Editing a nanobody against a bacterial DUF721 protein

The target was a bacterial protein containing a DUF721 domain, and the binder was a nanobody of 115 residues.

Target sequence: MFEPAKNFMFTATSKYKLDDVAMGALICERTRRLIAADYPNFSALWAPLKFKSGSLTIRAQGSSGAELFMQTQTLLLKIQALDLPEKVEHIKIVKV

Starting nanobody: EVQLVESGGGLVQTGDSLRLSCAASGSTSSISVMAWFRQAPGKQRELVARVTSKGDIAYADFAKVRFTISRDTAKQTVYLQMSSLRPEDTAVYYCAVVAGRDVYWGQGTQVTVSS

In silico complex, binder last:
Amino acid sequence: MFEPAKNFMFTATSKYKLDDVAMGALICERTRRLIAADYPNFSALWAPLKFKSGSLTIRAQGSSGAELFMQTQTLLLKIQALDLPEKVEHIKIVKV
Amino acid sequence: EVQLVESGGGLVQTGDSLRLSCAASGSTSSISVMAWFRQAPGKQRELVARVTSKGDIAYADFAKVRFTISRDTAKQTVYLQMSSLRPEDTAVYYCAVVAGRDVYWGQGTQVTVSS
Repeated sequence: MFEPAKNFMFTATSKYKLDDVAMGALICERTRRLIAADYPNFSALWAPLKFKSGSLTIRAQGSSGAELFMQTQTLLLKIQALDLPEKVEHIKIVKV
Repeated sequence: EVQLVESGGGLVQTGDSLRLSCAASGSTSSISVMAWFRQAPGKQRELVARVTSKGDIAYADFAKVRFTISRDTAKQTVYLQMSSLRPEDTAVYYCAVVAGRDVYWGQGTQVTVSS
């Protein structure tokens, strides 16, 4: 998903490059908002932590990790439908 | 509401090619992503390839060389051309689309590759 097009107030198709920290924060925040909207019962339990090289790391508390594992491919496809400047290619789950 | 119909699966031999098709119908104007997933027995469903409405394509690593995803926007149909098939490609292949905020899944089509 994509498209980055992203987040900008004018109609041109040009984009400014974000550094790695800003890119990671953007992807994590958009994922957090998606989780709050589509998985509200897990919004306090699944926390996007970082994004690097196509990999989005999500921390899952307790037994919610099993549900995140089962939802991973559906969640990934929803994230790829967002218009993000970098592509999320897979989700890494960290359980706590 | 979107309905998906996959077709093109079957039994083939190692080295063969297959083309899978998935036709979307219903409220298709909000489709932003069309994708193929596969699920082998005892394994989790995994992404094979996807294409966005803007034409951006991504493949899983195992698919990058041997598989090609394409889309016919007039027919709202997504294809997966699979070449040089191997026994480890044996799986049920599922079409999936994102339409608005919802994800829709097809019923799946079996691909079996004999050695």

The site lay mainly along the target's helical stretch from F69 to A81, extending to the loop from D83 to E89 and to A37 and D38 on another helix. Residues are numbered sequentially along each chain, without an antibody numbering scheme. All structures and outcomes here were computed, and none was measured.

1. The first design made the edit D56S in CDR2 of the starting nanobody, which had no reliable modelled position on the target and so no contacts to assign to D56. In terms of predicted binding, D56S was neither a gain nor a loss. Removing the negative charge left the placement just as uncertain, and the starting design was kept.

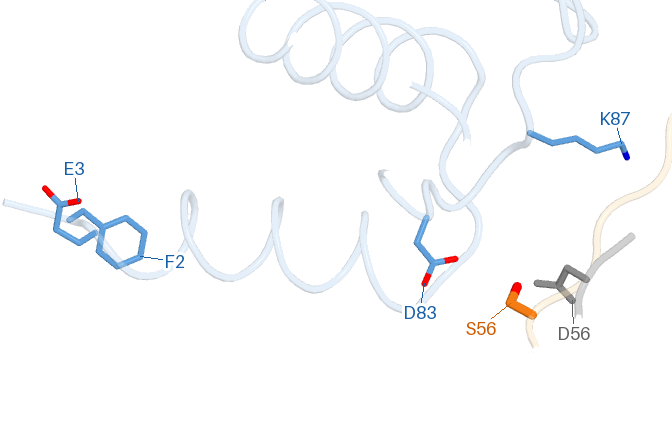
Binder edit D56S near target F2, E3, D83 and K87, with the old side chain in gray, the new one in orange and target residues in blue. In every panel, a dashed line is a polar contact in that particular model; only those that persist from model to model count as bonds in the text.

2. A99N put a polar amide in CDR3, where the alanine likewise had no dependable contacts. With this edit, the binder was predicted to hold the target more tightly, and it became the best design so far. N99 made no consistent contact with the target, so the contacts did not explain the gain; an effect on the loop's shape was one possibility.

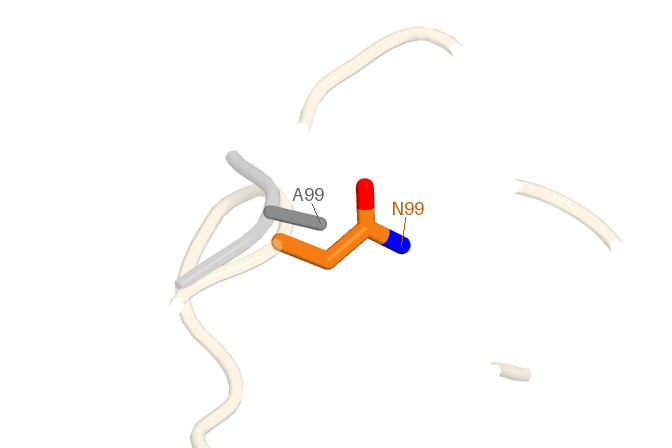
Binder edit A99N, with no target residue near enough to be drawn.

3. A58L enlarged a CDR2 alanine that rested against target K87. The computed result was a large improvement, and the edit was carried forward. L58 lay against target E89, and binder D61 no longer sat close to that glutamate. Relief of this repulsion between negative charges may have helped in this pose, as may the added nonpolar surface.

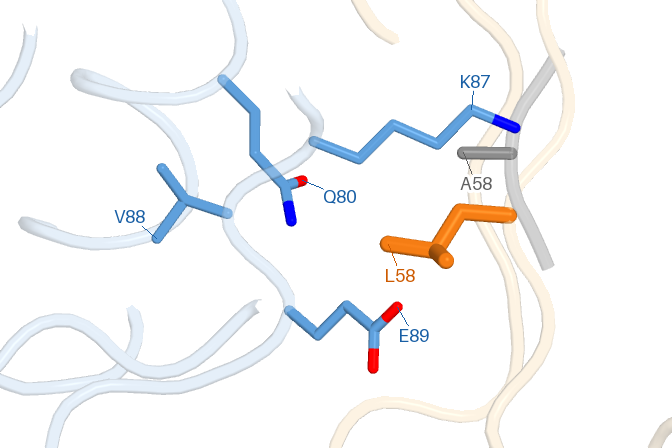
Binder edit A58L beside target Q80, K87, V88 and E89.

4. K54R exchanged one positive side chain for another in CDR2, where the lysine formed a salt bridge with target D83. When it was introduced, the modelled complex was about as tight as before, and lysine stayed. Arginine made the same bridge, suggesting that either base could serve the aspartate.

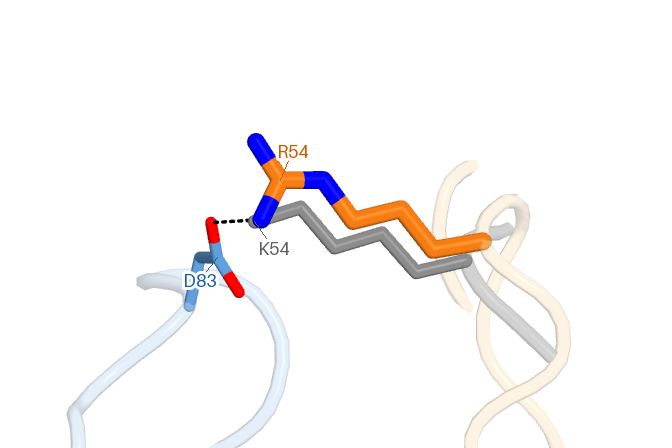
Binder edit K54R beside target D83.

5. This design combined L58I with R101Q. L58 had leaned on target E89, while R101 in CDR3 formed a salt bridge with target D38, donated a hydrogen bond to the backbone of target A37 and bonded to target K78 through its own backbone. With both edits applied, binding was expected to weaken greatly, and they were dropped. The binder no longer settled into a reliable position. Glutamine lacks arginine's charge and isoleucine branches closer to the backbone than leucine, but either change could have been responsible.

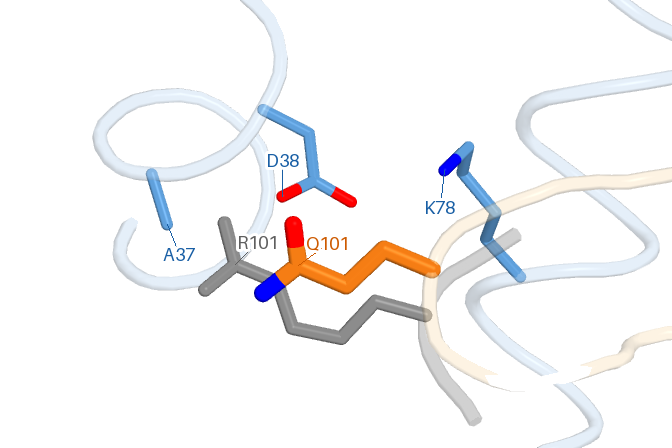
Binder edit R101Q near target A37, D38 and K78.

6. K54F and L58K came together, replacing the lysine that paired with target D83 and the leucine that touched target E89. The variant was predicted to lose much of its affinity and was set aside. Its placement on the target became uncertain. Phenylalanine cannot form a salt bridge, and a lysine at 58 might have been repelled by target K87, though the two effects could not be separated.

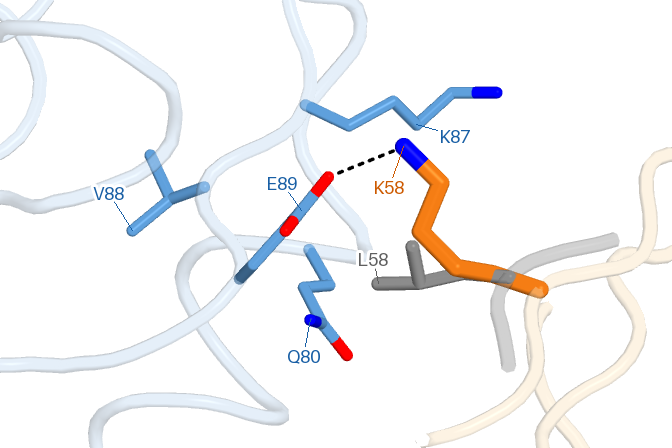
Binder edit L58K beside target Q80, K87, V88 and E89.

7. R101K changed only the arginine that engaged target A37, D38 and K78. The prediction was a step backward from the best design so far, so arginine remained. Lysine kept the D38 salt bridge and the backbone bond to K78 but missed the backbone of A37. Arginine's broad guanidinium group can serve several partners at once, which may have mattered in this particular pose.

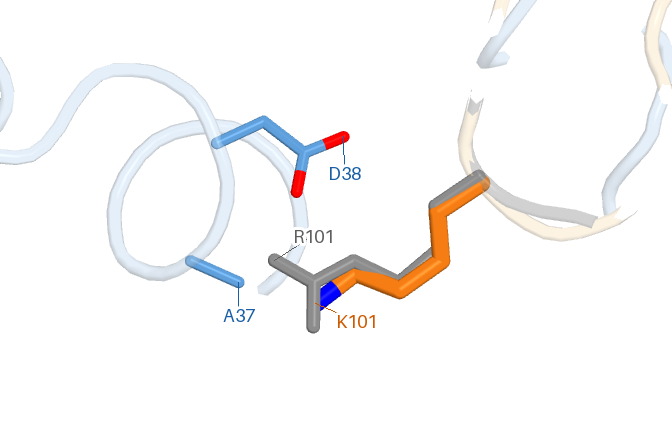
Binder edit R101K near target A37 and D38, with the old binder laid onto the new pose.

8. Y59L in CDR2 was paired with A96G at the base of CDR3. The tyrosine had no lasting contact with the target, and the alanine only grazed target L77. Once both were adopted, the binder was expected to bind more tightly, making this the best design so far. L59 brushed target E89, and G96 still only grazed L77. New packing appeared elsewhere: binder V33 met target Q80, binder F37 met target L76, and binder R45 met target Q73. The smaller side chains may have let the nanobody settle against the helix, although this design alone could not credit either edit.

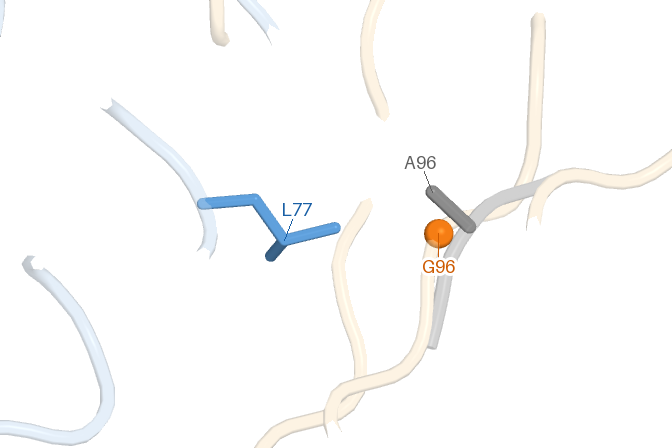
Binder edit A96G beside target L77.

9. V103Y placed an aromatic ring in CDR3, where valine had nestled among target T74, L77 and K78. The model indicated a large setback, and valine was kept. No trustworthy pose remained. Tyrosine was probably too bulky for a position so close to the helix.

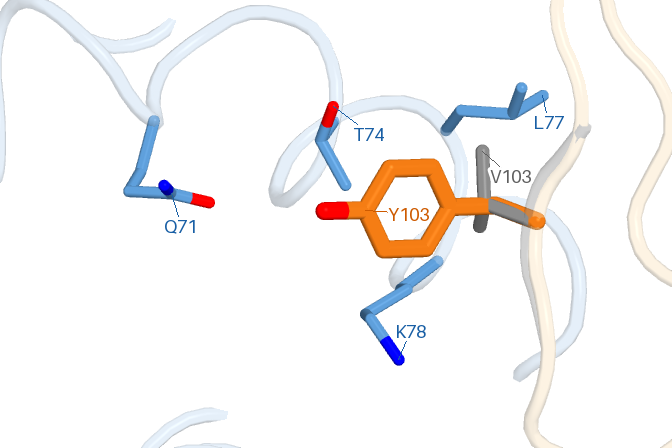
Binder edit V103Y near target Q71, T74, L77 and K78, with the variant laid onto the earlier design's pose.

10. S32A in CDR1 came with L59Y, which restored the original tyrosine. S32 had lightly touched target A81, and L59 had lightly touched target E89. When these edits were introduced, the predicted complex was weaker, and neither was retained. A32 still brushed A81, but Y59 had no regular contact, and binder R101 lost its hydrogen bond to the backbone of target A37. That distant loss suggested a shift in pose, which either edit might have caused.

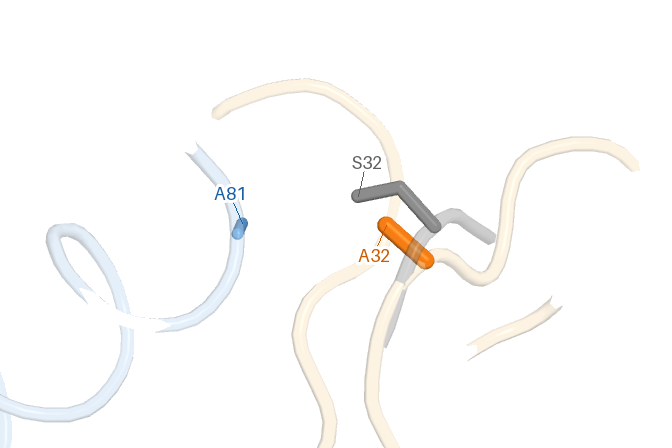
Binder edit S32A beside target A81.

11. K54R was tried again, now in the design carrying L59 and G96, where the lysine still paired with target D83. Binding was expected to stay about the same, and the best design so far stood. Arginine again preserved the salt bridge, supporting the idea that charge mattered more here than the shape of the group carrying it.

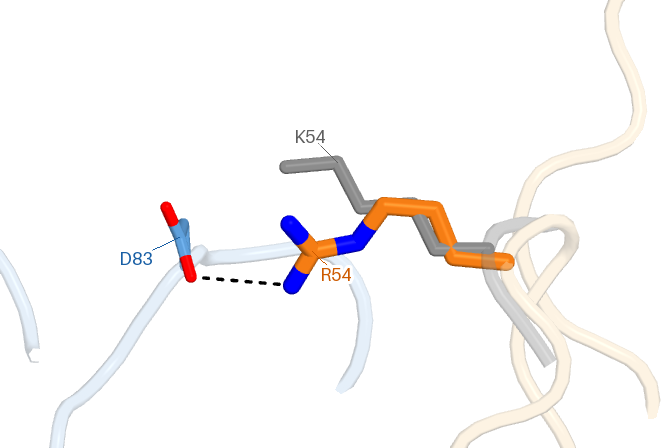
Binder edit K54R next to target D83.

12. L58A and V103A shortened two side chains. L58 by now lay against target K87 and E89, and V103 against target T74, L77 and K78. The variant was predicted to gain affinity and became the best design so far. A58 retained only K87, and A103 only K78. Meanwhile binder L47 came to rest on target Q80, and binder D61 formed a salt bridge with target K87, although binder K64 also approached that positive charge. Binder F37 left target Q73, and the hydrogen bonds from binder R50 to target Q80 and from the backbone of binder I57 to target K87 disappeared. The interface seemed to have reseated, with neither edit separately creditable. Leucine at 58, so helpful earlier, was dispensable in this setting.

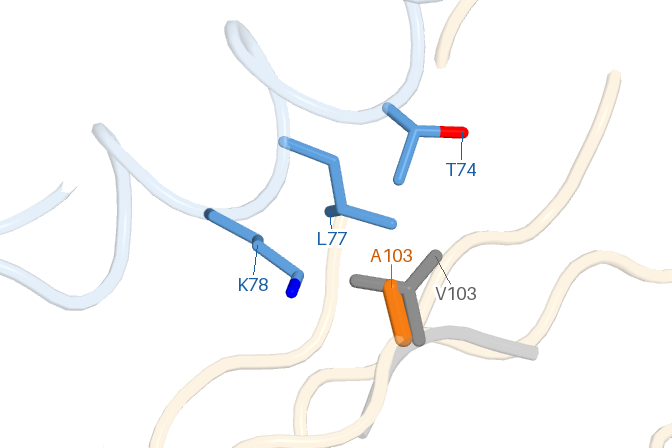
Binder edit V103A beside target T74, L77 and K78.

13. V33L lengthened a CDR1 residue that sat against target Q80 and A81. In terms of computed binding, it was a step backward, so valine stayed. Leucine touched the same residues, but the salt bridge between binder K54 and target D83 was lost. The extra length may have nudged neighbouring CDR2 away from its partner.

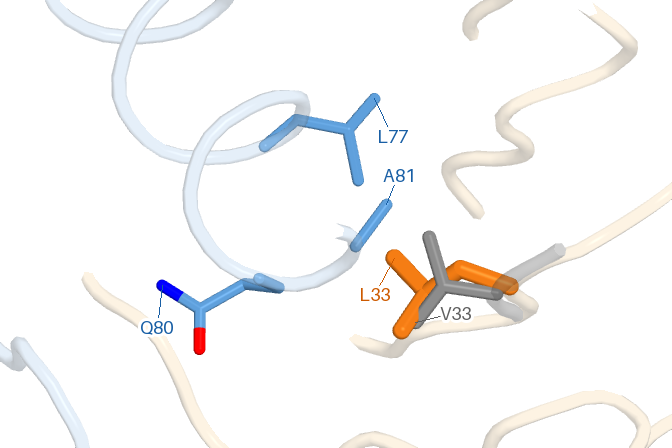
Binder edit V33L beside target L77, Q80 and A81.

14. R101K was revisited in the design carrying A58 and A103. Here the arginine lay against target A37 and bonded to its backbone, while also engaging target D38 and K78. With lysine in its place, the binder was predicted to bind about as before, and arginine was kept. Only the backbone bond to K78 survived. The contacts did not explain why this cost so little, but the contrast with design 7 suggested that arginine's value depended on the rest of the interface.

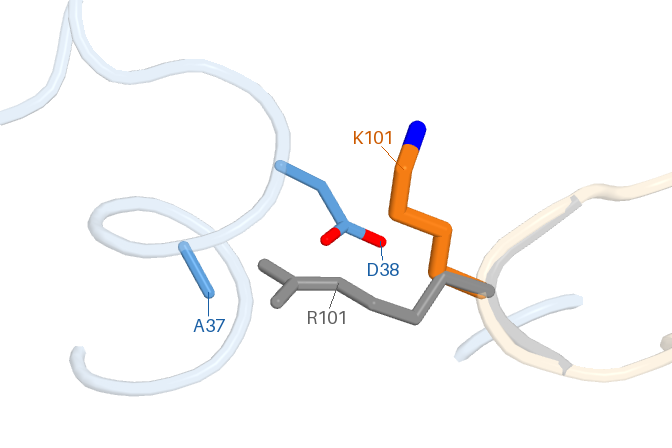
Binder edit R101K near target A37 and D38.

15. G96A returned a methyl group to the position where glycine skimmed target L77. It was computed to be a setback, and glycine remained. A96 pressed more fully against L77, but binder A103 lost its contact with target K78. Even one methyl may have propped CDR3 away from the helix. This isolated reversal also suggested that glycine had contributed to the gain in design 8.

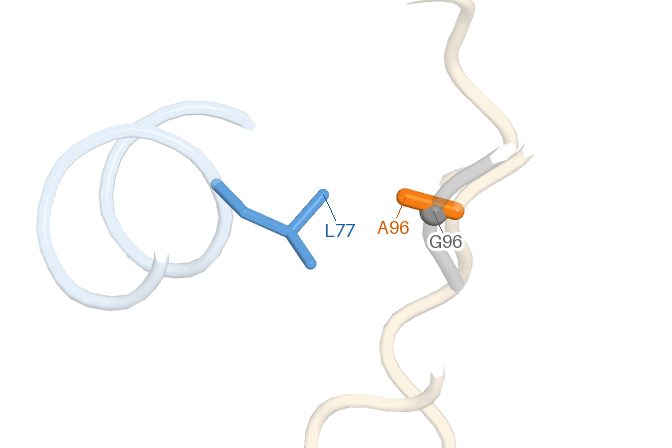
Binder edit G96A beside target L77.

16. A35V enlarged a CDR1 alanine that made only glancing contact with target L77. When it was introduced, the modelled complex was weaker, and the edit was not kept. V35 lay against target L77 and Q80, binder L47 reached target E89, binder A103 reached L77, and binder R50 regained its hydrogen bond to Q80. These added contacts did not account for the loss, though crowding around L77 was a plausible cause.

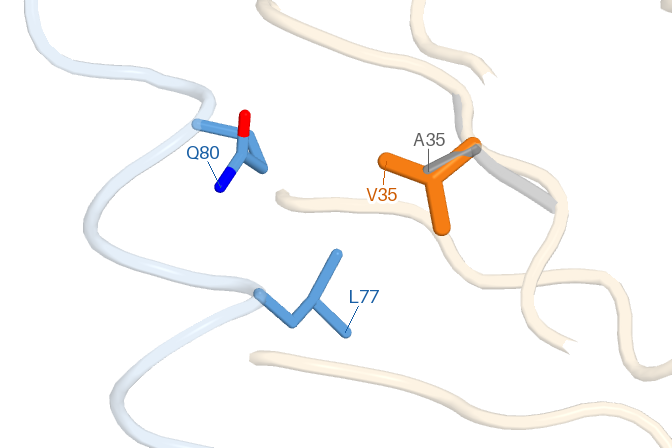
Binder edit A35V beside target L77 and Q80.

The best design overall was design 12, which differed from the start by Y59L, A96G, A99N and V103A, with position 58 back at alanine. It was predicted to bind far better than the starting nanobody, through a confidently modelled interface.

Final nanobody: EVQLVESGGGLVQTGDSLRLSCAASGSTSSISVMAWFRQAPGKQRELVARVTSKGDIALADFAKVRFTISRDTAKQTVYLQMSSLRPEDTAVYYCGVVNGRDAYWGQGTQVTVSS

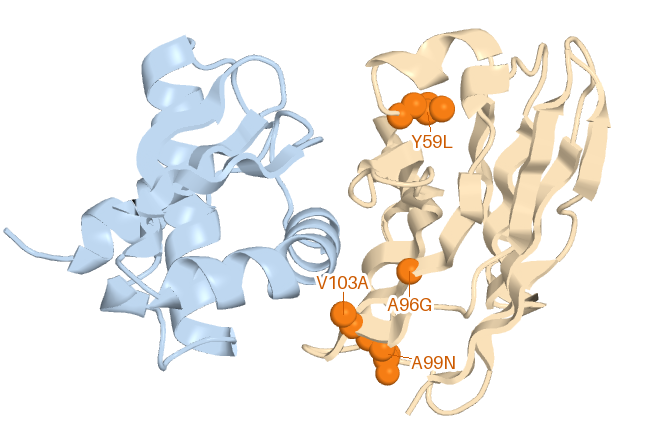
The whole final complex, with the target in pale blue, the binder in pale orange and the side chains that differ from the start as orange spheres.

The predictions favored a close, largely nonpolar fit along the target helix. Binder V33, F37, L47, V98 and W105 covered target L76, L77, Q80 and A81, with W105 also hydrogen bonding to target T74. Binder Q44, R45 and R50 added packing against target F69, Q73 and Q80, respectively. Several of these were framework residues, and V33 was the only one tested by an edit. Around this core, the predictions favored compact side chains: valine at 33, alanine at 35, glycine at 96 and alanine or valine at 103.

At the edges, they favored lysine or arginine at binder position 54 for target D83, and arginine at 101 for target A37 and D38, although lysine did as well there in one setting. The target's K87 and E89 were met by binder residues 58 to 61, through packing, backbone hydrogen bonds and the salt bridge from D61 to K87. Alanine or leucine suited 58 depending on context, and asparagine was favored at 99 without an evident contact. The main thing to avoid was extra bulk facing target L77 and its neighbours, which lowered predicted binding even when it added contacts.